Q: The target is a DUF2795 domain-containing protein from Mycobacterium, with this sequence: MIASTTEGRLRRCLKGLRFPANREDLVAAAIDNGCDQGTVDALRDMAPVTYVNLRQVLASITIVDTPAGDASVLSRDDGDADDTVN

The starting binder is a nanobody: QVQLQESGGGLVQAGSSLRLACAATGSTSSLSAMGWYRQAPGKQRGMVAIIFDGGETEYADSVKGRFTISRDNAKNTVYLQMNSLKPEDTATYYCHALETDRRRGVRRPIDYWGQGTQVTVSS

The two are predicted to dock like this:
Amino acid sequence: MIASTTEGRLRRCLKGLRFPANREDLVAAAIDNGCDQGTVDALRDMAPVTYVNLRQVLASITIVDTPAGDASVLSRDDGDADDTVN
Amino acid sequence: QVQLQESGGGLVQAGSSLRLACAATGSTSSLSAMGWYRQAPGKQRGMVAIIFDGGETEYADSVKGRFTISRDNAKNTVYLQMNSLKPEDTATYYCHALETDRRRGVRRPIDYWGQGTQVTVSS
């Protein structure tokens, strides 16, 4: 079984993290935020480098696409283009 | 499988420019990004610049305005133009390629690394 997370779960797990951050910083932040073991394990599987922003982290971790549901629909309809603050 | 070949490193004076190149060969159709990382002695390898398959770029704050990543799509080759070099830019520079394996709603990253090329900037 491959350790994985979702984009939404990862964003919540890394809330408050400041970049640059290495892999160990990412794991520590997720643990401090009380995140699930699957997300923590997925972070531990990443390359052991220093990351500069969340976009790089999202590209570097195993992501399961969000199942059809409320979060996906809200994201698409919610002033789509440049309104991803938060 | 992807193979990465780097070139263009060297020893230069502060304020100088260098241009690094990295050619990707092999099974390159699934590459979602290419970029450059660097590692100085006693430090962890860190991102310098990434270019994604859609052309969008990201940079470390320490190099913004001085370094430019670009890509030749026909050759799967990326370049790092490094201007206004400083002694703190001294490092081994590694080419990186990211493959995204997409299966039934799962995106799995696979990393490929070059051998590294030394850039030394003397004051």

Where do they meet?

A: None of these binders has been made or tested, so all structures and outcomes are predictions. Numbering runs sequentially along each chain, not by an antibody scheme.

The binder's framework residues Tyr37, Gln44, Arg45 and Trp113 surround target Val49, while its Met47 rests against target Val52 and Gln56. In CDR2, Phe52, Glu56 and Glu58 gather around Arg55, on a target helix. CDR3 follows the target from Ala59 into the loop carrying Asp65.

Q: What is the expected effect of D111E on binding?

A: Essentially none is expected, so it is not kept. In CDR3, Asp111 only grazes target Ala47. The longer glutamate also brushes target Ser60 but forms no firm contact.

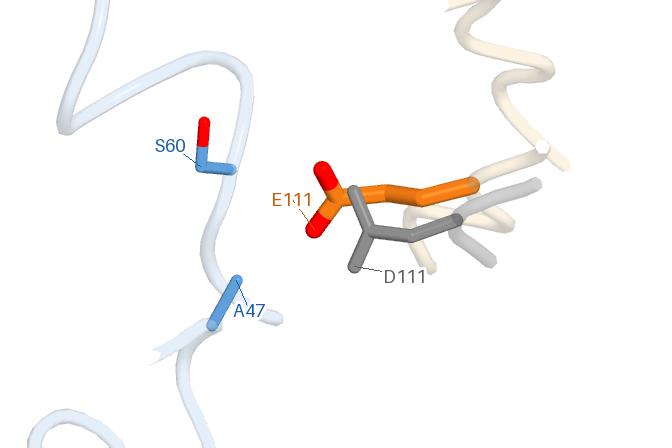
D111E, with the old side chain in gray, the new one in orange, and target Ala47 and Ser60 in blue. In every panel, a dashed line is a polar contact in that particular model; the description keeps to bonds found in a majority of the models.

Q: Does E56W reduce the binder's affinity?

A: No, predicted affinity seems steady, and Glu56 stays. This CDR2 residue lies against target Arg55 and forms a salt bridge with it. Tryptophan hardly reaches the arginine, and binder Phe52 loses its packing there too, which suggests these contacts are dispensable.

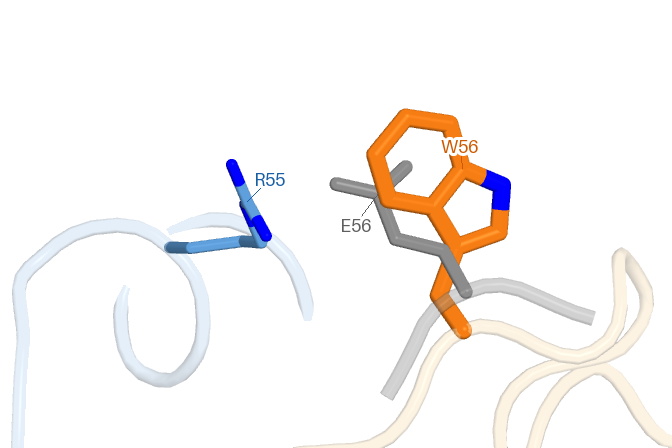
E56W beside target Arg55.

Q: How does P109Y alter recognition of the target?

A: Predicted recognition worsens sharply. Pro109 in CDR3 nestles against target Ser60, Ile61 and Thr62, whereas the mutant cannot be placed reliably on the target. The spot may need proline's compact ring or its constraint on the backbone.

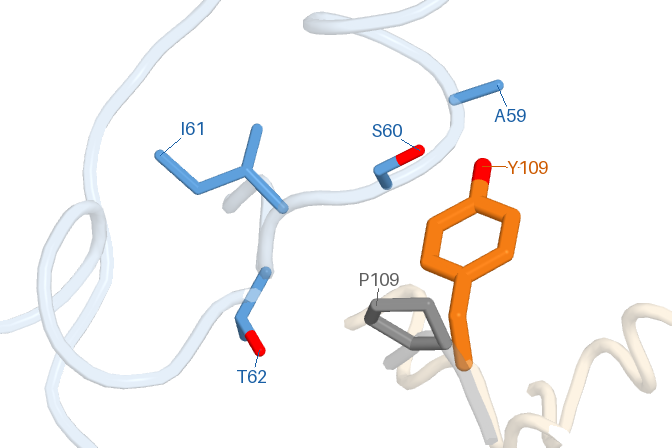
P109Y laid onto the earlier design's pose, with target Ser60, Ile61 and Thr62.

Q: Does R107G make this a better binder?

A: No, it is predicted to make a far worse one. Arg107 in CDR3 packs against target Ile63, shares a backbone hydrogen bond with it, and forms a salt bridge to target Asp65. The mutant has no dependable binding arrangement, perhaps because glycine both removes the charge and loosens the loop.

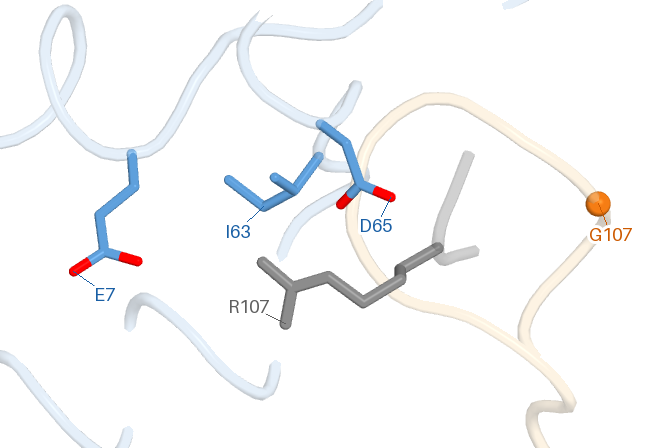
R107G laid onto the earlier design's pose, with target Glu7, Ile63 and Asp65.

Q: Would I regret choosing V106I?

A: Not really; predicted binding is about unchanged, so Val106 stays. At this CDR3 position, valine and isoleucine both skim target Thr62, Ile63 and Val64, and the extra carbon appears to add little.

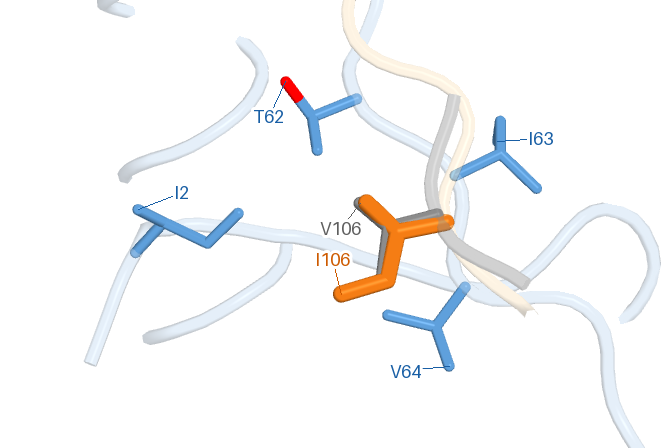
V106I near target Thr62, Ile63 and Val64.

Q: Would L98Y hurt how the binder sticks?

A: Yes, it is predicted to hurt badly. Leu98 in CDR3 sits against the small target residue Ala59. The mutant's placement is uncertain, but a plausible explanation is that tyrosine's larger, rigid ring fits poorly so near the helix.

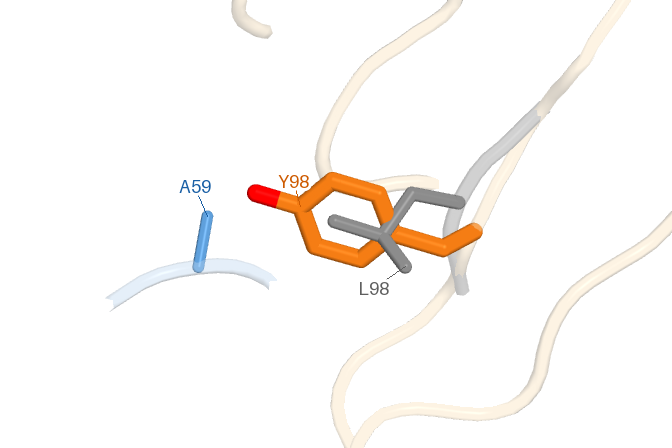
L98Y beside target Ala59.

Q: What effect is V106M expected to have?

A: Binding is expected to stay about the same, and the mutation is not kept. Methionine trades valine's light contacts for closer packing against target Thr62, with no evident benefit.

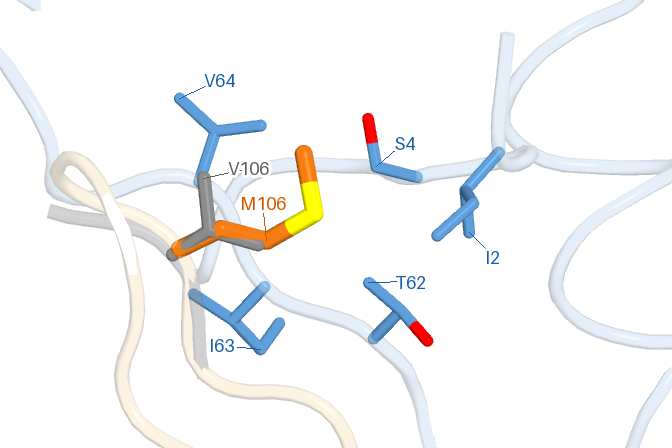
V106M near target Thr62, Ile63 and Val64.

Q: Does E58D lower affinity for the target?

A: No, predicted affinity seems to increase, and this mutant becomes the best design so far. Glu58 in CDR2 makes a hydrogen bond to target Asn53 and a salt bridge to target Arg55. Aspartate keeps both, so the contacts alone do not explain the gain. Its shorter side chain may hold the same charge in place with less flexibility to give up.

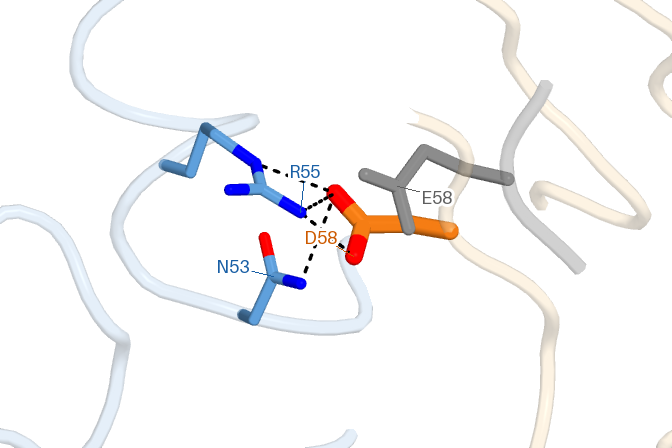
E58D with target Asn53 and Arg55.

Q: With E58D carried forward, how does R107G alter recognition?

A: Recognition is predicted to become much worse. Here binder Arg107 forms salt bridges to target Glu7 and Asp65, besides its packing and backbone bond with target Ile63. Glycine loses all of these and merely grazes target Thr62. Since even the backbone bond goes, the side chain probably helps hold the loop in position.

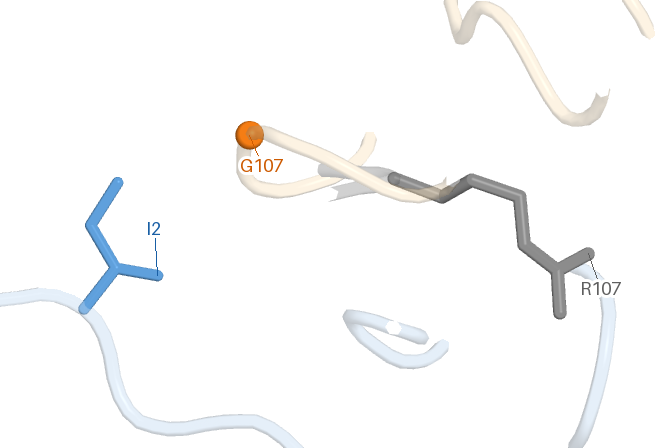
R107G near target Ile2, with the old binder laid onto the new pose.

Q: Does G105E make it a better binder?

A: Yes, it is predicted to, making E58D/G105E the best design so far. Glutamate keeps the backbone hydrogen bond that this CDR3 glycine makes to target Asp65. Elsewhere, binder Phe52 gains packing against target Ala59 and binder Val106 against target Val64, while binder Arg107 loses its packing against target Ile63. The new side chain adds no contact itself, so it may help by restraining the loop.

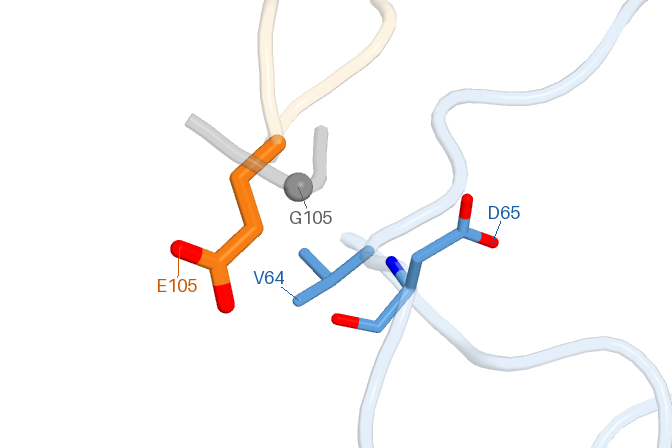
G105E with target Val64 and Asp65.

Q: Would I regret adding F52Y to E58D/G105E?

A: Probably; predicted binding gets far worse. Phe52 in CDR2 lies against target Arg55 and Ala59, and the mutant finds no convincing position on the target. Tyrosine adds only a hydroxyl, which may lack room or a hydrogen-bonding partner there.

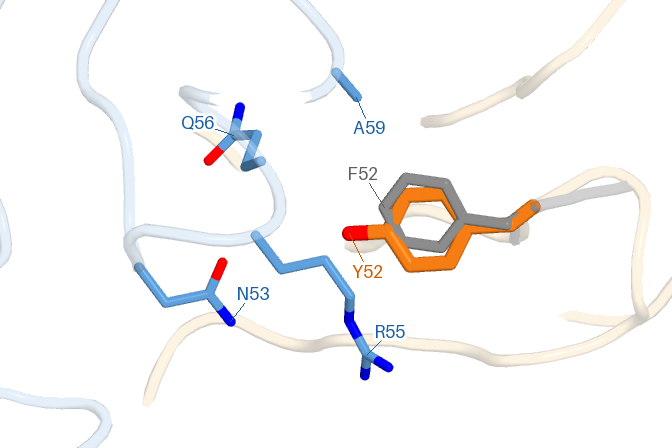
F52Y laid onto the earlier design's pose, with target Arg55, Gln56 and Ala59.

Q: Would D58W hurt binding?

A: Yes, it is predicted to hurt a great deal. Tryptophan leans on target Asn53 and Arg55 but gives up aspartate's hydrogen bond and salt bridge. Binder Glu56 picks up a bridge to that arginine, and binder Arg107 regains its packing. However, binder Gln44 loses a hydrogen bond to target Asn22, binder Met47 its backbone bond to target Thr50, and binder Val106 its packing. The bulky ring may be shifting the wider interface.

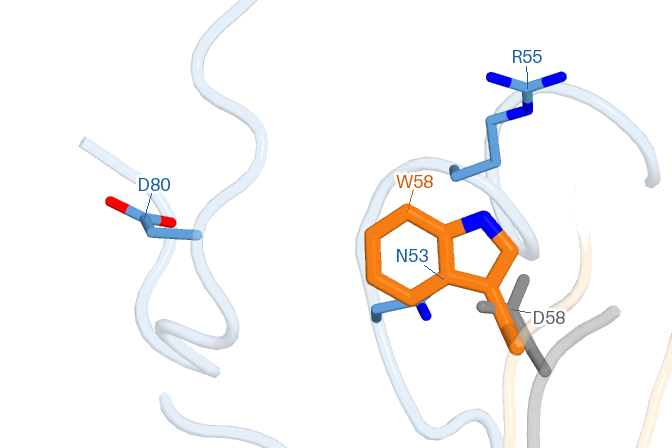
D58W with target Asn53, Arg55 and Asp80.

Q: What is the expected effect of E99I?

A: No real change in binding is expected, so Glu99 stays. Neither side chain at this CDR3 position keeps a lasting contact with the target. Nearby, binder Arg107 and Pro109 gain packing against target Ile63 and Ala59 respectively, while binder Val106 loses it against target Val64.

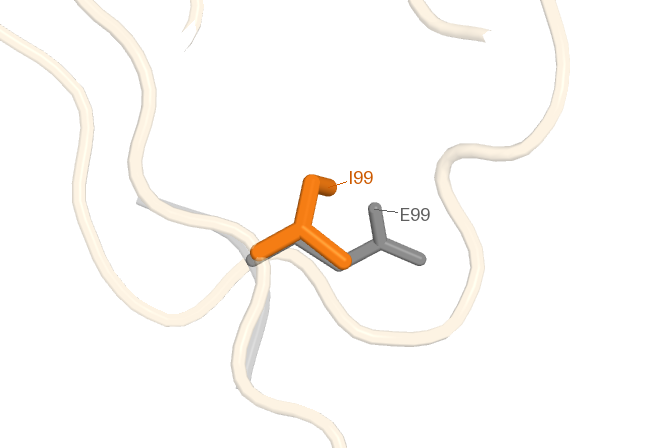
E99I, with no target residue near enough to draw.

Q: Does P109F reduce affinity?

A: Yes, predicted affinity seems to fall steeply. Binder Pro109 fits against target Ser60 and Ile61, and with phenylalanine the complex cannot be modelled with confidence. Tyrosine fares similarly, which points to ring size or the loss of proline's shape rather than to the hydroxyl.

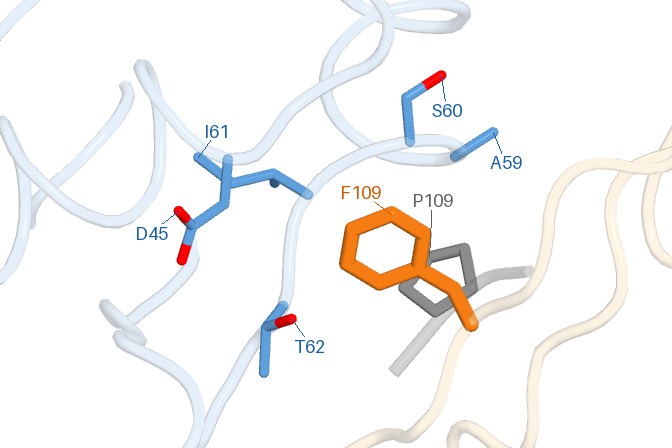
P109F with target Ala59, Ser60, Ile61 and Thr62.

Q: How does L98Y alter recognition when added to E58D/G105E?

A: Modelled recognition worsens greatly. Tyrosine keeps leucine's contact with target Ala59 and adds packing and a hydrogen bond with target Ser60. Yet binder Gln44 loses its bond to target Asn22, and binder Val106 its packing against target Val64. Accommodating the ring may cost more than the new contacts return.

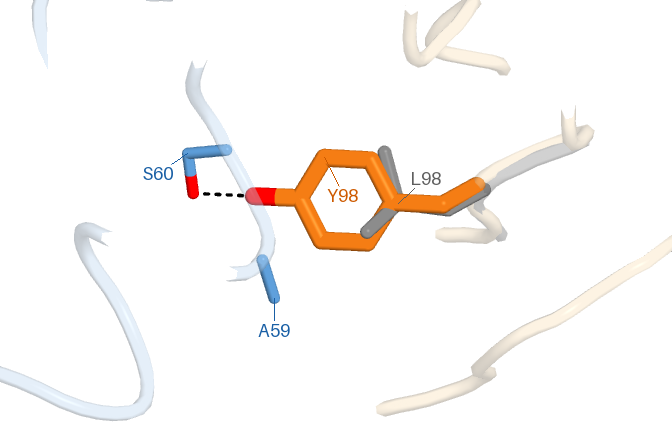
L98Y with target Ala59 and Ser60, the old binder laid onto the new pose.

Q: Does D58H make a better binder?

A: No, a worse one is predicted. Histidine keeps the hydrogen bond to target Asn53 and rests against both it and target Arg55, but aspartate's salt bridge is gone. As with tryptophan, binder Glu56 bridges to the arginine and binder Arg107 regains packing, while the contacts with target Asn22 and Val64 are lost. The hydrogen bond apparently cannot stand in for the negative charge.

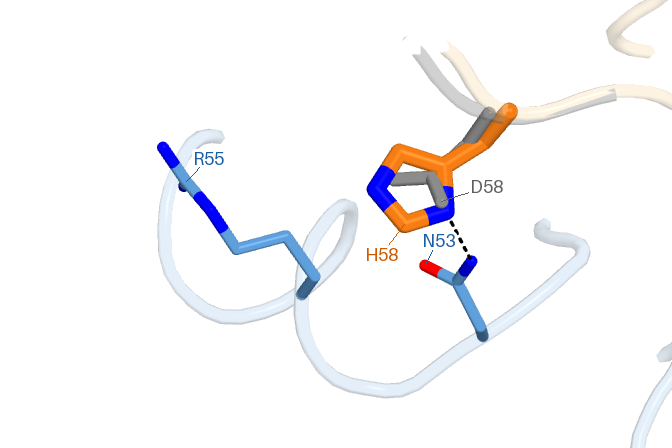
D58H with target Asn53 and Arg55.

Q: Would D58F hurt how it sticks?

A: Yes, it is predicted to hurt. Phenylalanine replaces aspartate's polar bonds to target Asn53 and Arg55 with packing alone. Binder Glu56 swaps its packing against that arginine for a salt bridge, and binder Met47 loses its backbone bond to target Thr50 and its packing against target Gln56. All three rings tried here lack the negative charge, the likeliest shared cause, and tryptophan's size may explain its larger penalty.

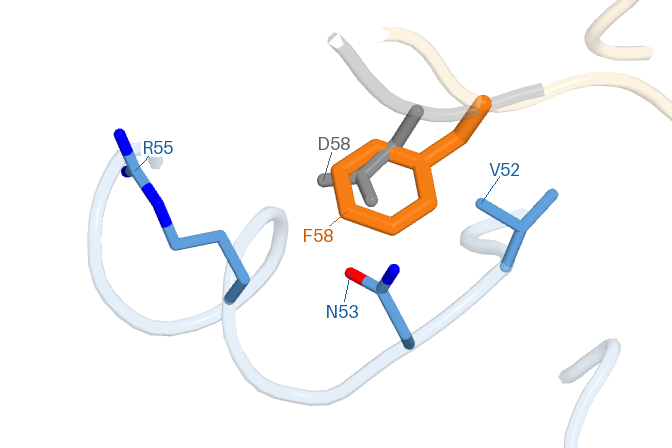
D58F with target Val52, Asn53 and Arg55.

Q: Which design comes out best overall?

A: E58D/G105E, which is predicted to bind far better than the starting nanobody and has a confidently modelled interface. Its sequence is: QVQLQESGGGLVQAGSSLRLACAATGSTSSLSAMGWYRQAPGKQRGMVAIIFDGGETDYADSVKGRFTISRDNAKNTVYLQMNSLKPEDTATYYCHALETDRRREVRRPIDYWGQGTQVTVSS

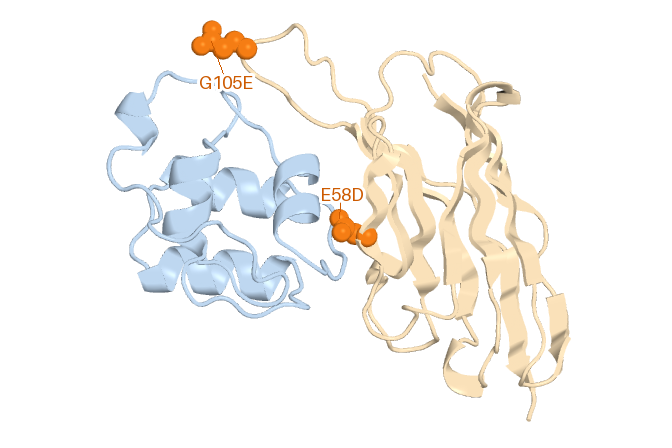
The whole final complex, with the target in pale blue, the binder in pale orange, and the E58D/G105E side chains as orange spheres.

Q: What does this target want from a binder?

A: The predictions favor a framework wrapped around target Val49 and bonded to the backbone of target Thr50, although no mutation probes that patch. In CDR2, they favor an acid at position 58, preferably aspartate, facing target Asn53 and Arg55, and phenylalanine rather than tyrosine at 52.

In CDR3, they favor Leu98 against target Ala59, compact Pro109 against target Ser60 and Ile61, and positively charged Arg107 reaching target Asp65. The loop's backbone pairs with target Ile63 and Asp65, and glutamate is preferred to glycine at binder position 105.

Binder positions 56, 99, 106 and 111 tolerate the mutations tried, without predicted gain. The predictions argue against glycine at 107 and aromatic rings at 58, 98 or 109, even where a ring makes new contacts.